# Minibinder mutations against a Campylobacter concisus asparagine synthase-related protein

The target is an asparagine synthase-related protein from Campylobacter concisus, possibly a single domain of it.

Target sequence: MTKLEILKNDIKKLGNLAVAFSGGVDSSLLLKVAADVLGENTLALTVKSPYMSLREIDEAVEFAKFYGIRHEIFEVGIADEIKL

Starting minibinder: SNEVVSERTSVERAGGYVFRFFLRRRADGTIAVRAYMRPEDEDEDEDEEGLEPVDLATMSRRERRAFMAALLRQALEQQ

Backbone model:
Amino acid sequence: MTKLEILKNDIKKLGNLAVAFSGGVDSSLLLKVAADVLGENTLALTVKSPYMSLREIDEAVEFAKFYGIRHEIFEVGIADEIKL
Amino acid sequence: SNEVVSERTSVERAGGYVFRFFLRRRADGTIAVRAYMRPEDEDEDEDEEGLEPVDLATMSRRERRAFMAALLRQALEQQ
């Protein structure tokens, strides 16, 4: 049994999966494999902070959009007038 | 400005910490998160006592890992 087949089986057992996604090679591979196995039960999650480049966020968004993967972007550490 | 279209809160436990999230979904689909945290306490019955604001710039690696796990968990629960 290949490493890929083992990974796919492990993902299938989870039933759904959220992946912390910054657009890096390793997380992109995991996300794509998860989406292939779980379809709509795969969620990409990107945390946008003041210290993260807009280019990295744009690349993550483009990847998820291209493969039709559900993607949520969370902004943390913004001086939100709501709480400050 | 990007208007808030819905709000929710959640409490999650991960990595030995308790997190409280205040989440506001914006019209463009992004989610503004205000988060508070404290060490998971064996005897605490009060969810809001001792919670401190999360600061991504000053969190330890352990705290950051726990924060991400908690955030991922709450996000899956909303699906």
């Amino acid at each position: 049994m290949t490493k890929l087949e083992i990974l796919k089986n492990d993902i299938k057992k989870l039933g759904n999966l959220a992946v912390a996604f910054s657009g890096g090679v390793d997380s992109s591979l995991l996300l794509k494999v998860a989406a292939d196995v779980l379809g709509e039960n795969t969620l990409a999650l990107t945390v946008k902070s003041p210290y993260m480049s807009l280019r990295e966020i744009d690349e993550a968004v483009e990847f998820a959009k291209f493969y039709g993967i559900r993607h949520e972007i969370f902004e943390v550490g913004i001086a939100d007038e709501i709480k400050l | 400005s990007n208007e808030v279209v819905s709000e929710r809160t959640s409490v999650e436990r991960a990595g030995g910490y308790v997190f409280r999230f205040f989440l506001r979904r914006r019209a463009d689909g992004t989610i503004a998160v205000r988060a508070y945290m404290r060490p998971e306490d064996e005897d605490e019955d009060e969810d809001e006592e001792g919670l401190e604001p999360v600061d991504l710039a000053t969190m330890s690696r352990r705290e950051r890992r726990a924060f991400m796990a908690a955030l991922l968990r709450q996000a899956l629960e909303q699906q």

Every structure and binding outcome described here is a computational prediction, not a measurement.

## The binder's third strand and helix

V33R/M68N makes the modelled interaction much weaker, so the starting design remains the incumbent. Binder Val33, on strand 3, packs against target Phe74 and Val76 and makes backbone hydrogen bonds with target Glu75, while the helix residue Met68 touches target Val47. The variant has no reliable pose. Polar groups probably suit these hydrophobic surfaces poorly, though either mutation could be responsible.

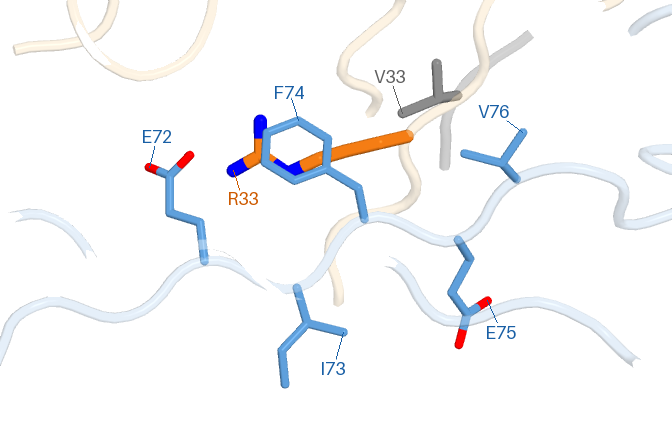
V33R, laid onto the earlier pose, beside target Glu72 to Val76, with the old side chain gray, the new one orange and target residues blue. These views use one predicted model apiece and draw its polar contacts as dashes; a bond that most other predictions lack is treated as absent in the text.

Q78L strengthens the modelled interaction and is carried forward. In the binder's helix, Gln78 has no consistent contact, whereas leucine reaches target Phe74, plausibly covering more of its nonpolar ring. Binder Leu71 also gains target Val47, while binder Leu23 loses Phe74.

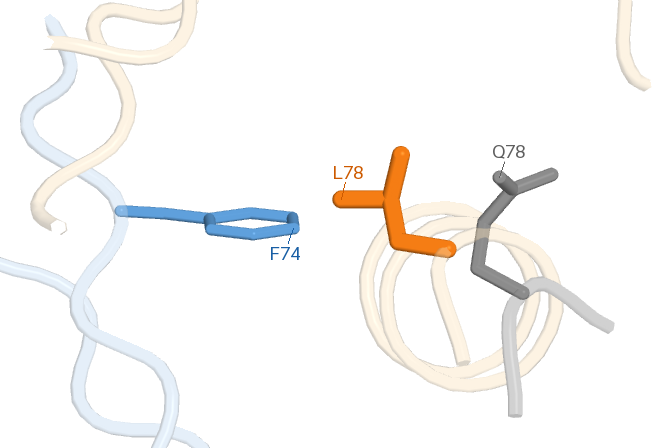
Q78L beside target Phe74.

With V33I/L56I, the modelled interaction is far weaker than the incumbent's. Binder Val33 and the loop residue Leu56 both contact target Val76 beforehand, and afterwards no dependable pose emerges. Both replacements are hydrophobic, which suggests that size or branching matters at one site at least.

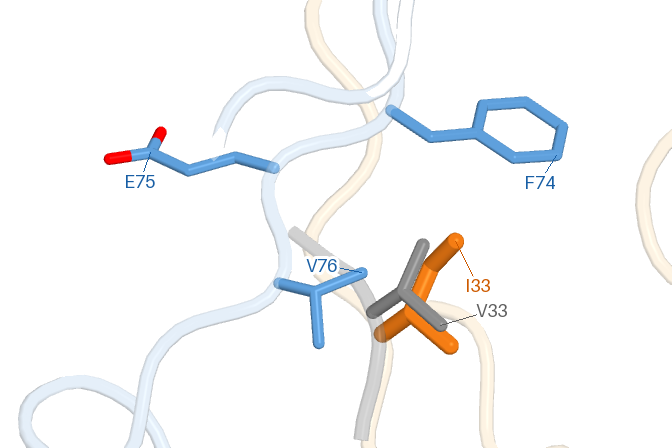
V33I beside target Phe74, Glu75 and Val76.

G29Y also weakens the modelled interaction sharply. Binder Gly29, on strand 3, only grazes target Glu72, yet tyrosine leaves the placement of the binder uncertain. The contacts do not explain this; the fold may need glycine's backbone freedom.

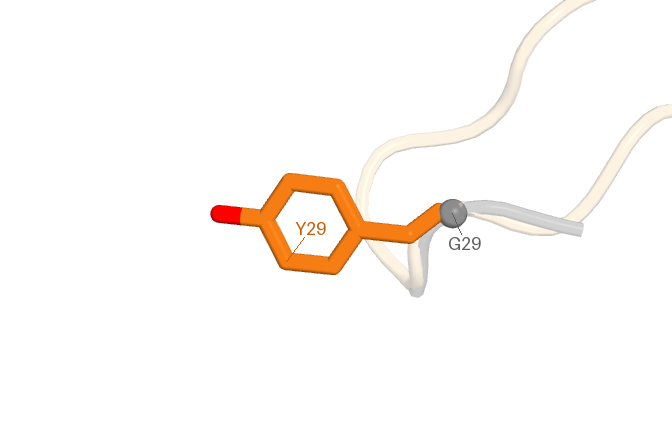
G29Y, with no target residue near enough to draw.

The modelled interaction becomes much weaker with T30I/L76A. Binder position 30 touches target Ile73 either way, but shortening the helix residue Leu76 removes its packing on target Ala18 and Leu43. Binder Val33 gains a backbone bond to target Gly77, while binder Phe67, Leu71 and Leu78 each lose a contact. A loosened helix is plausible, although the mutations are not separated.

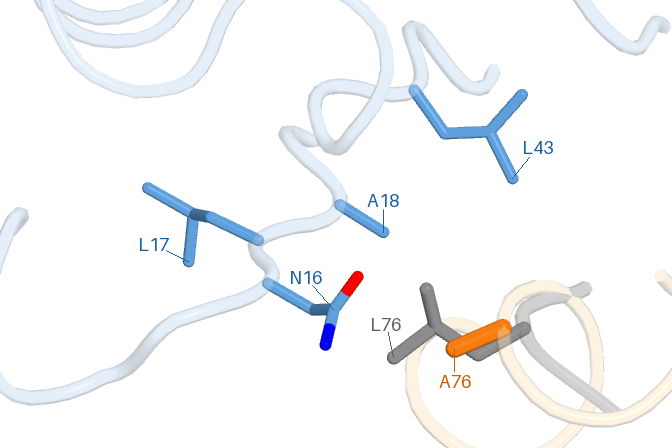
L76A beside target Asn16, Leu17, Ala18 and Leu43.

## The strand pairing

I31F gives a weaker modelled interaction. Like isoleucine, phenylalanine at this binder position keeps backbone hydrogen bonds to target Ile73 and Glu75 and rests against target Phe74. Binder Leu23 regains Phe74, but binder Arg25 loses its salt bridge to target Glu72, perhaps because the larger ring disturbs its neighbors.

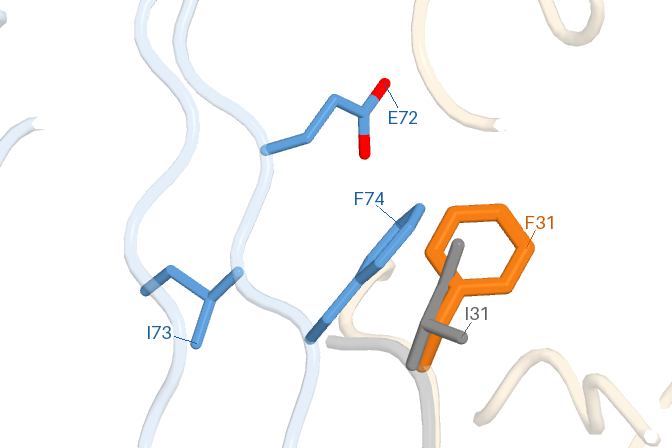
I31F beside target Glu72, Ile73 and Phe74.

Under A32L, the modelled interaction weakens greatly. Binder Ala32 makes only glancing contact with target Glu75 and Ile78, whereas leucine packs against Glu75. Hydrophobic bulk may crowd this acidic residue and the paired strands.

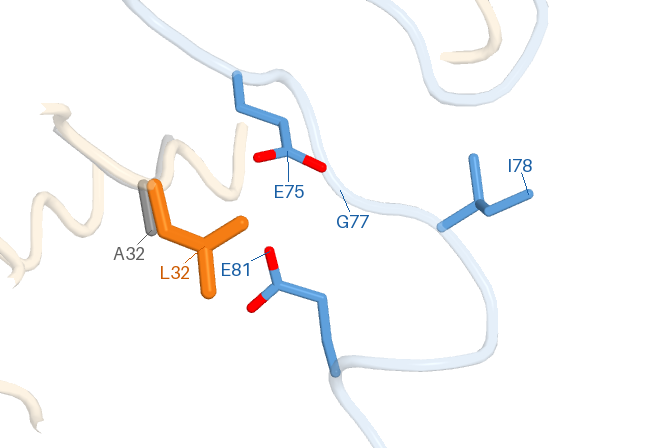
A32L beside target Glu75, Gly77, Ile78 and Glu81.

R34M yields a stronger modelled interaction and becomes the incumbent. Binder Arg34 merely brushes target Ile82, while methionine settles against target Ile78 and Ala79, nonpolar partners that probably suit its flexible, uncharged chain. New hydrogen bonds also join binder Val33 and Arg26 to the backbone of target Gly77 and Lys83, respectively.

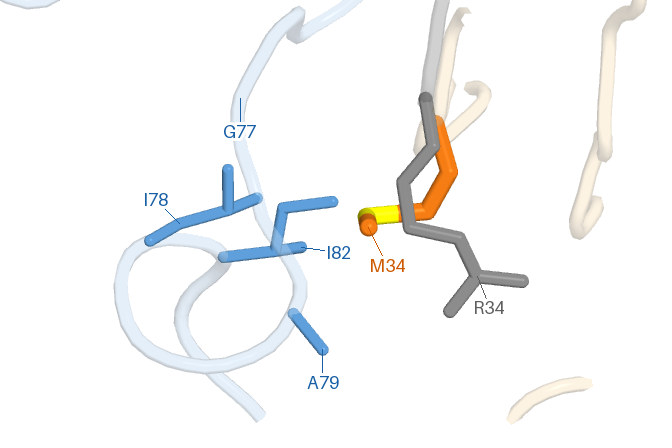
R34M beside target Gly77, Ile78, Ala79 and Ile82.

## Around target Phe74 and Val76

Q74V leaves the modelled interaction essentially unchanged and is not kept. Glutamine and valine at this position in the binder's helix both contact target Phe74, so the site appears to tolerate either chemistry.

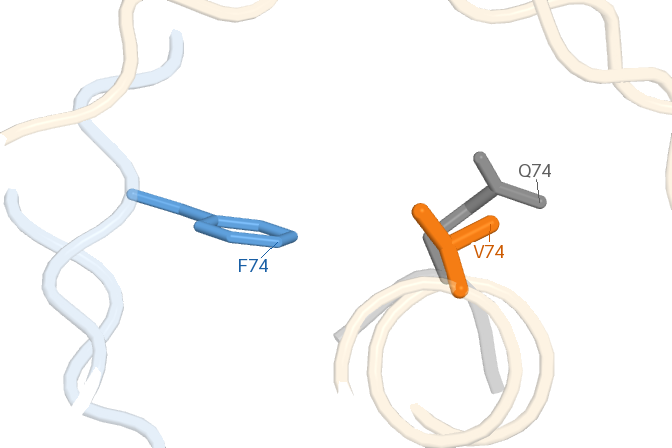
Q74V beside target Phe74.

The modelled interaction gets stronger with R24H/L71I, and both mutations enter the incumbent. On binder strand 2, Arg24 has no stable partner, but histidine packs against target Leu84. Binder position 71 keeps target Phe74 and gives up Val47. Binder Leu76 gains target Leu17, and binder Arg26 shifts its hydrogen bond from the backbone of target Lys83 to that of Ile82. This design alone cannot apportion the gain.

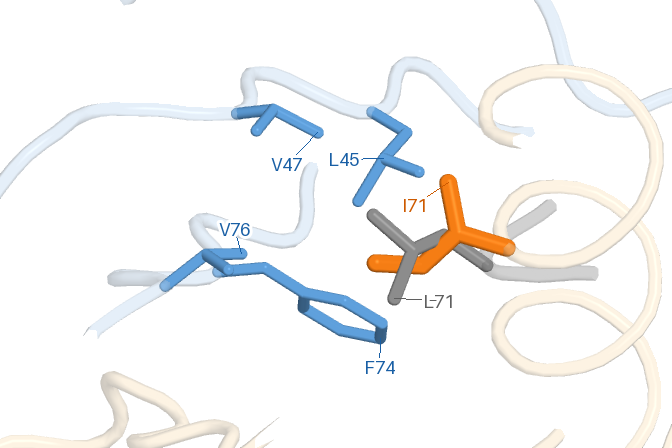
L71I beside target Leu45, Val47, Phe74 and Val76.

A75V produces a far weaker modelled interaction. Ala75, in the binder's helix, sits against target Leu45 and Phe74, and with valine no convincing complex forms. The space probably cannot accept a branched side chain, and valine is also less favorable in helices.

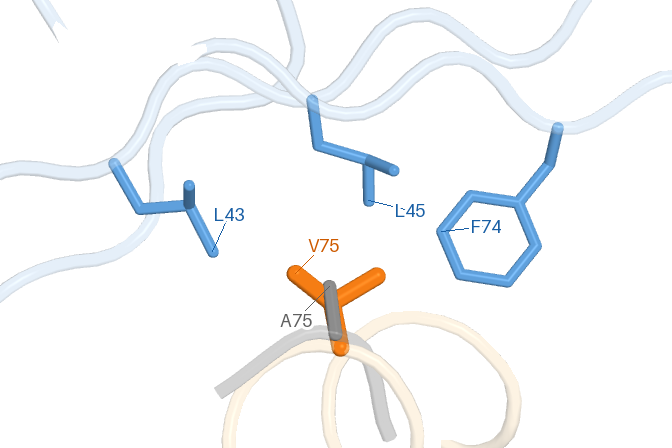
A75V beside target Leu43, Leu45 and Phe74.

Reverting with I71L makes no appreciable difference to the modelled interaction, and the incumbent keeps isoleucine. Binder Leu71 recovers target Val47 alongside Phe74, while binder Leu76 loses target Leu17. Since this design retains His24, the earlier gain most likely comes from R24H.

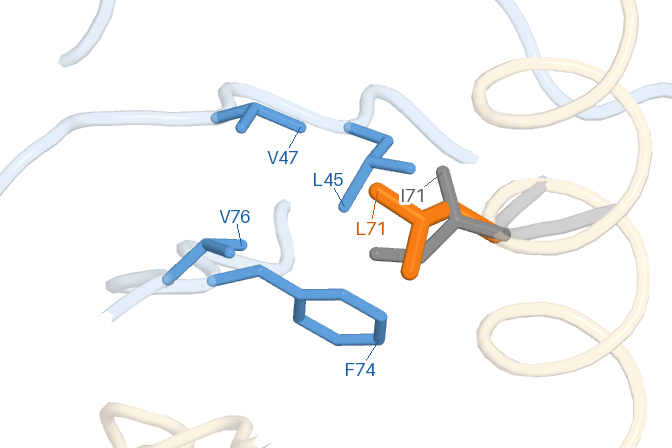
I71L beside target Leu45, Val47, Phe74 and Val76.

F67K greatly weakens the modelled interaction. Phe67, in the binder's helix, covers target Val76, and the lysine variant lacks a well-defined pose. Replacing the ring with a charged chain probably disrupts hydrophobic packing at the interface or within the binder.

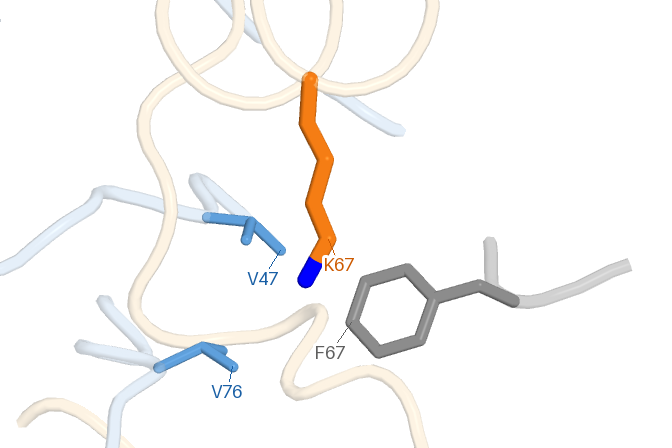
F67K, laid onto the earlier pose, beside target Val47 and Val76.

## The interface rim

For R26Q/I31F, the modelled interaction is much weaker. Arg26, on binder strand 2, forms a salt bridge with target Glu75 and a hydrogen bond to the backbone of target Ile82; glutamine offers only a neutral hydrogen bond to Glu75. Binder Phe31 preserves the strand pairing and adds packing on target Glu72, but binder Leu76 loses target Leu43, and binder Gln79 loses its bond to Glu72. The missing charge may matter, but I31F is already unfavorable alone in an earlier design.

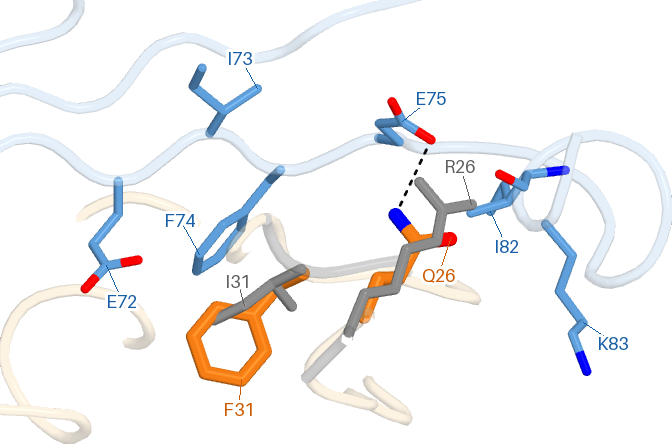
R26Q/I31F beside target Glu72 to Glu75, Ile82 and Lys83.

L76F weakens the modelled interaction. Binder Leu76 lies against target Leu17, Ala18 and Leu43; phenylalanine trades Leu43 for the polar Asn16, and binder Leu72 loses target Val19. Taken with the alanine variant, this suggests that leucine is about the size this patch accommodates.

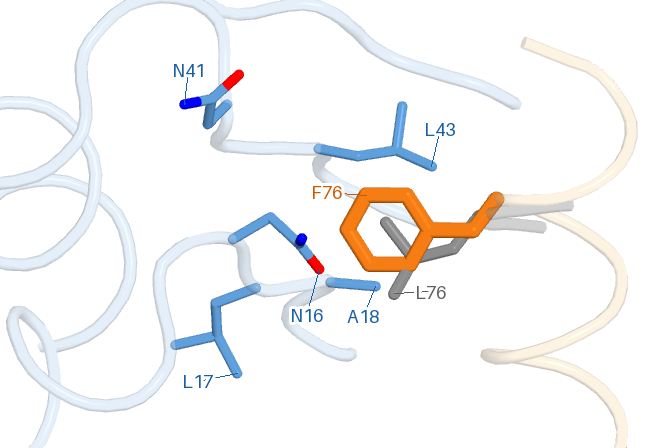
L76F beside target Asn16, Leu17, Ala18, Asn41 and Leu43.

A far weaker modelled interaction follows R26K/L78E. Despite its positive charge, binder Lys26 reproduces neither arginine's salt bridge nor its hydrogen bond, and only skims target Ile82, Lys83 and Leu84. Binder Glu78 still touches target Phe74 but places a charge beside the ring. Binder Leu72 and Leu76 lose target Val19 and Leu17, respectively. Either mutation could account for the decline.

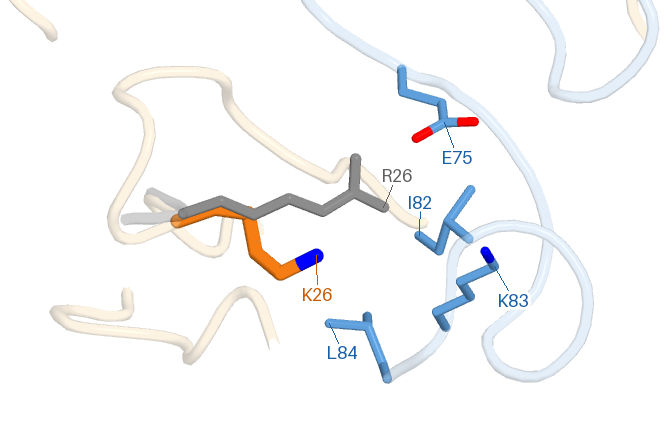
R26K beside target Glu75, Ile82, Lys83 and Leu84.

L72F/Q79L gives a weaker modelled interaction than the incumbent. Binder position 72 keeps target Ala18, Val19, Ala20 and Leu45. At the binder's C terminus, leucine adds packing on target Asn16 and Asn41 but cannot make Gln79's hydrogen bonds to target Arg70 and Glu72. Binder Leu78 gains a backbone bond to Arg70 and contact with Glu72, while binder Met68 and Leu76 lose target Val47 and Leu43. Lost polar bonds and added bulk are both possible causes.

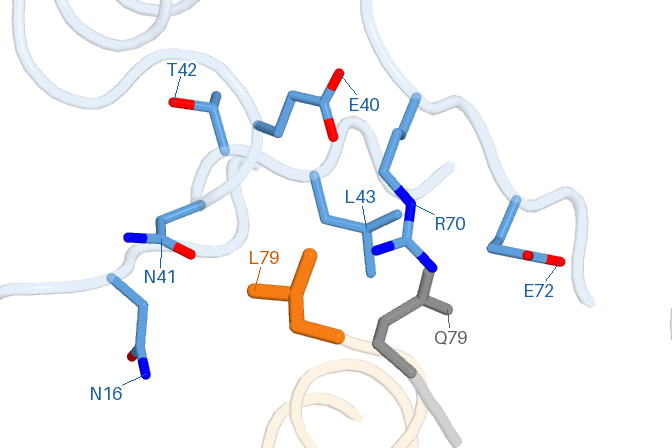
Q79L beside target Asn16, Glu40 to Leu43, Arg70 and Glu72.

## The whole interface

The best design carries R24H/R34M/L71I/Q78L. Its modelled interaction is much stronger than the starting design's, and its interface is confidently predicted.

Final minibinder: SNEVVSERTSVERAGGYVFRFFLHRRADGTIAVMAYMRPEDEDEDEDEEGLEPVDLATMSRRERRAFMAAILRQALELQ

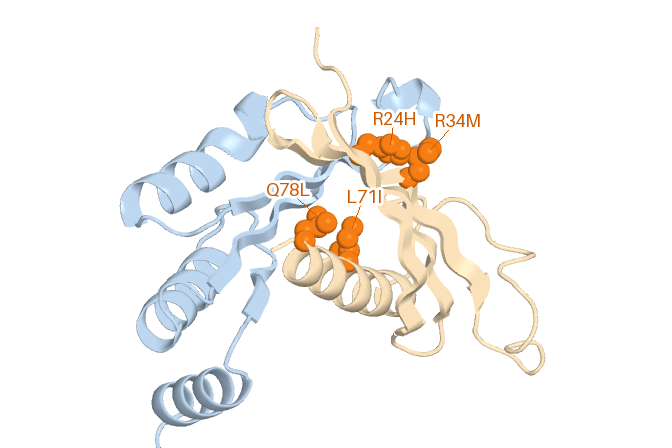
The final complex, with the target pale blue, the binder pale orange and side chains that differ from the start as orange spheres.

The predictions favor a binder strand paired with target Ile73, Glu75 and Gly77 through the backbone of Ile31 and Val33, next to close hydrophobic packing. Binder Leu23, Ile31, Val33, Ile71 and Leu78 surround target Phe74, with leucine serving equally at position 71. Binder Leu56 and Phe67 cover target Val76, while binder Met68, Leu72, a small Ala75 and Leu76 lie across the sheet from target Leu17 to Ala20 and along Leu43, Leu45 and Val47.

At the rim, the predictions favor binder Met34 and probably His24 against the nonpolar residues from target Ile78 to Leu84. They also appear to favor keeping binder Arg25 and Arg26 opposite target Glu72 and Glu75, and Gln79 bonded to target Arg70 and Glu72. They disfavor extra bulk at binder positions 29, 31, 32, 75 and 76, and charged side chains on the hydrophobic face.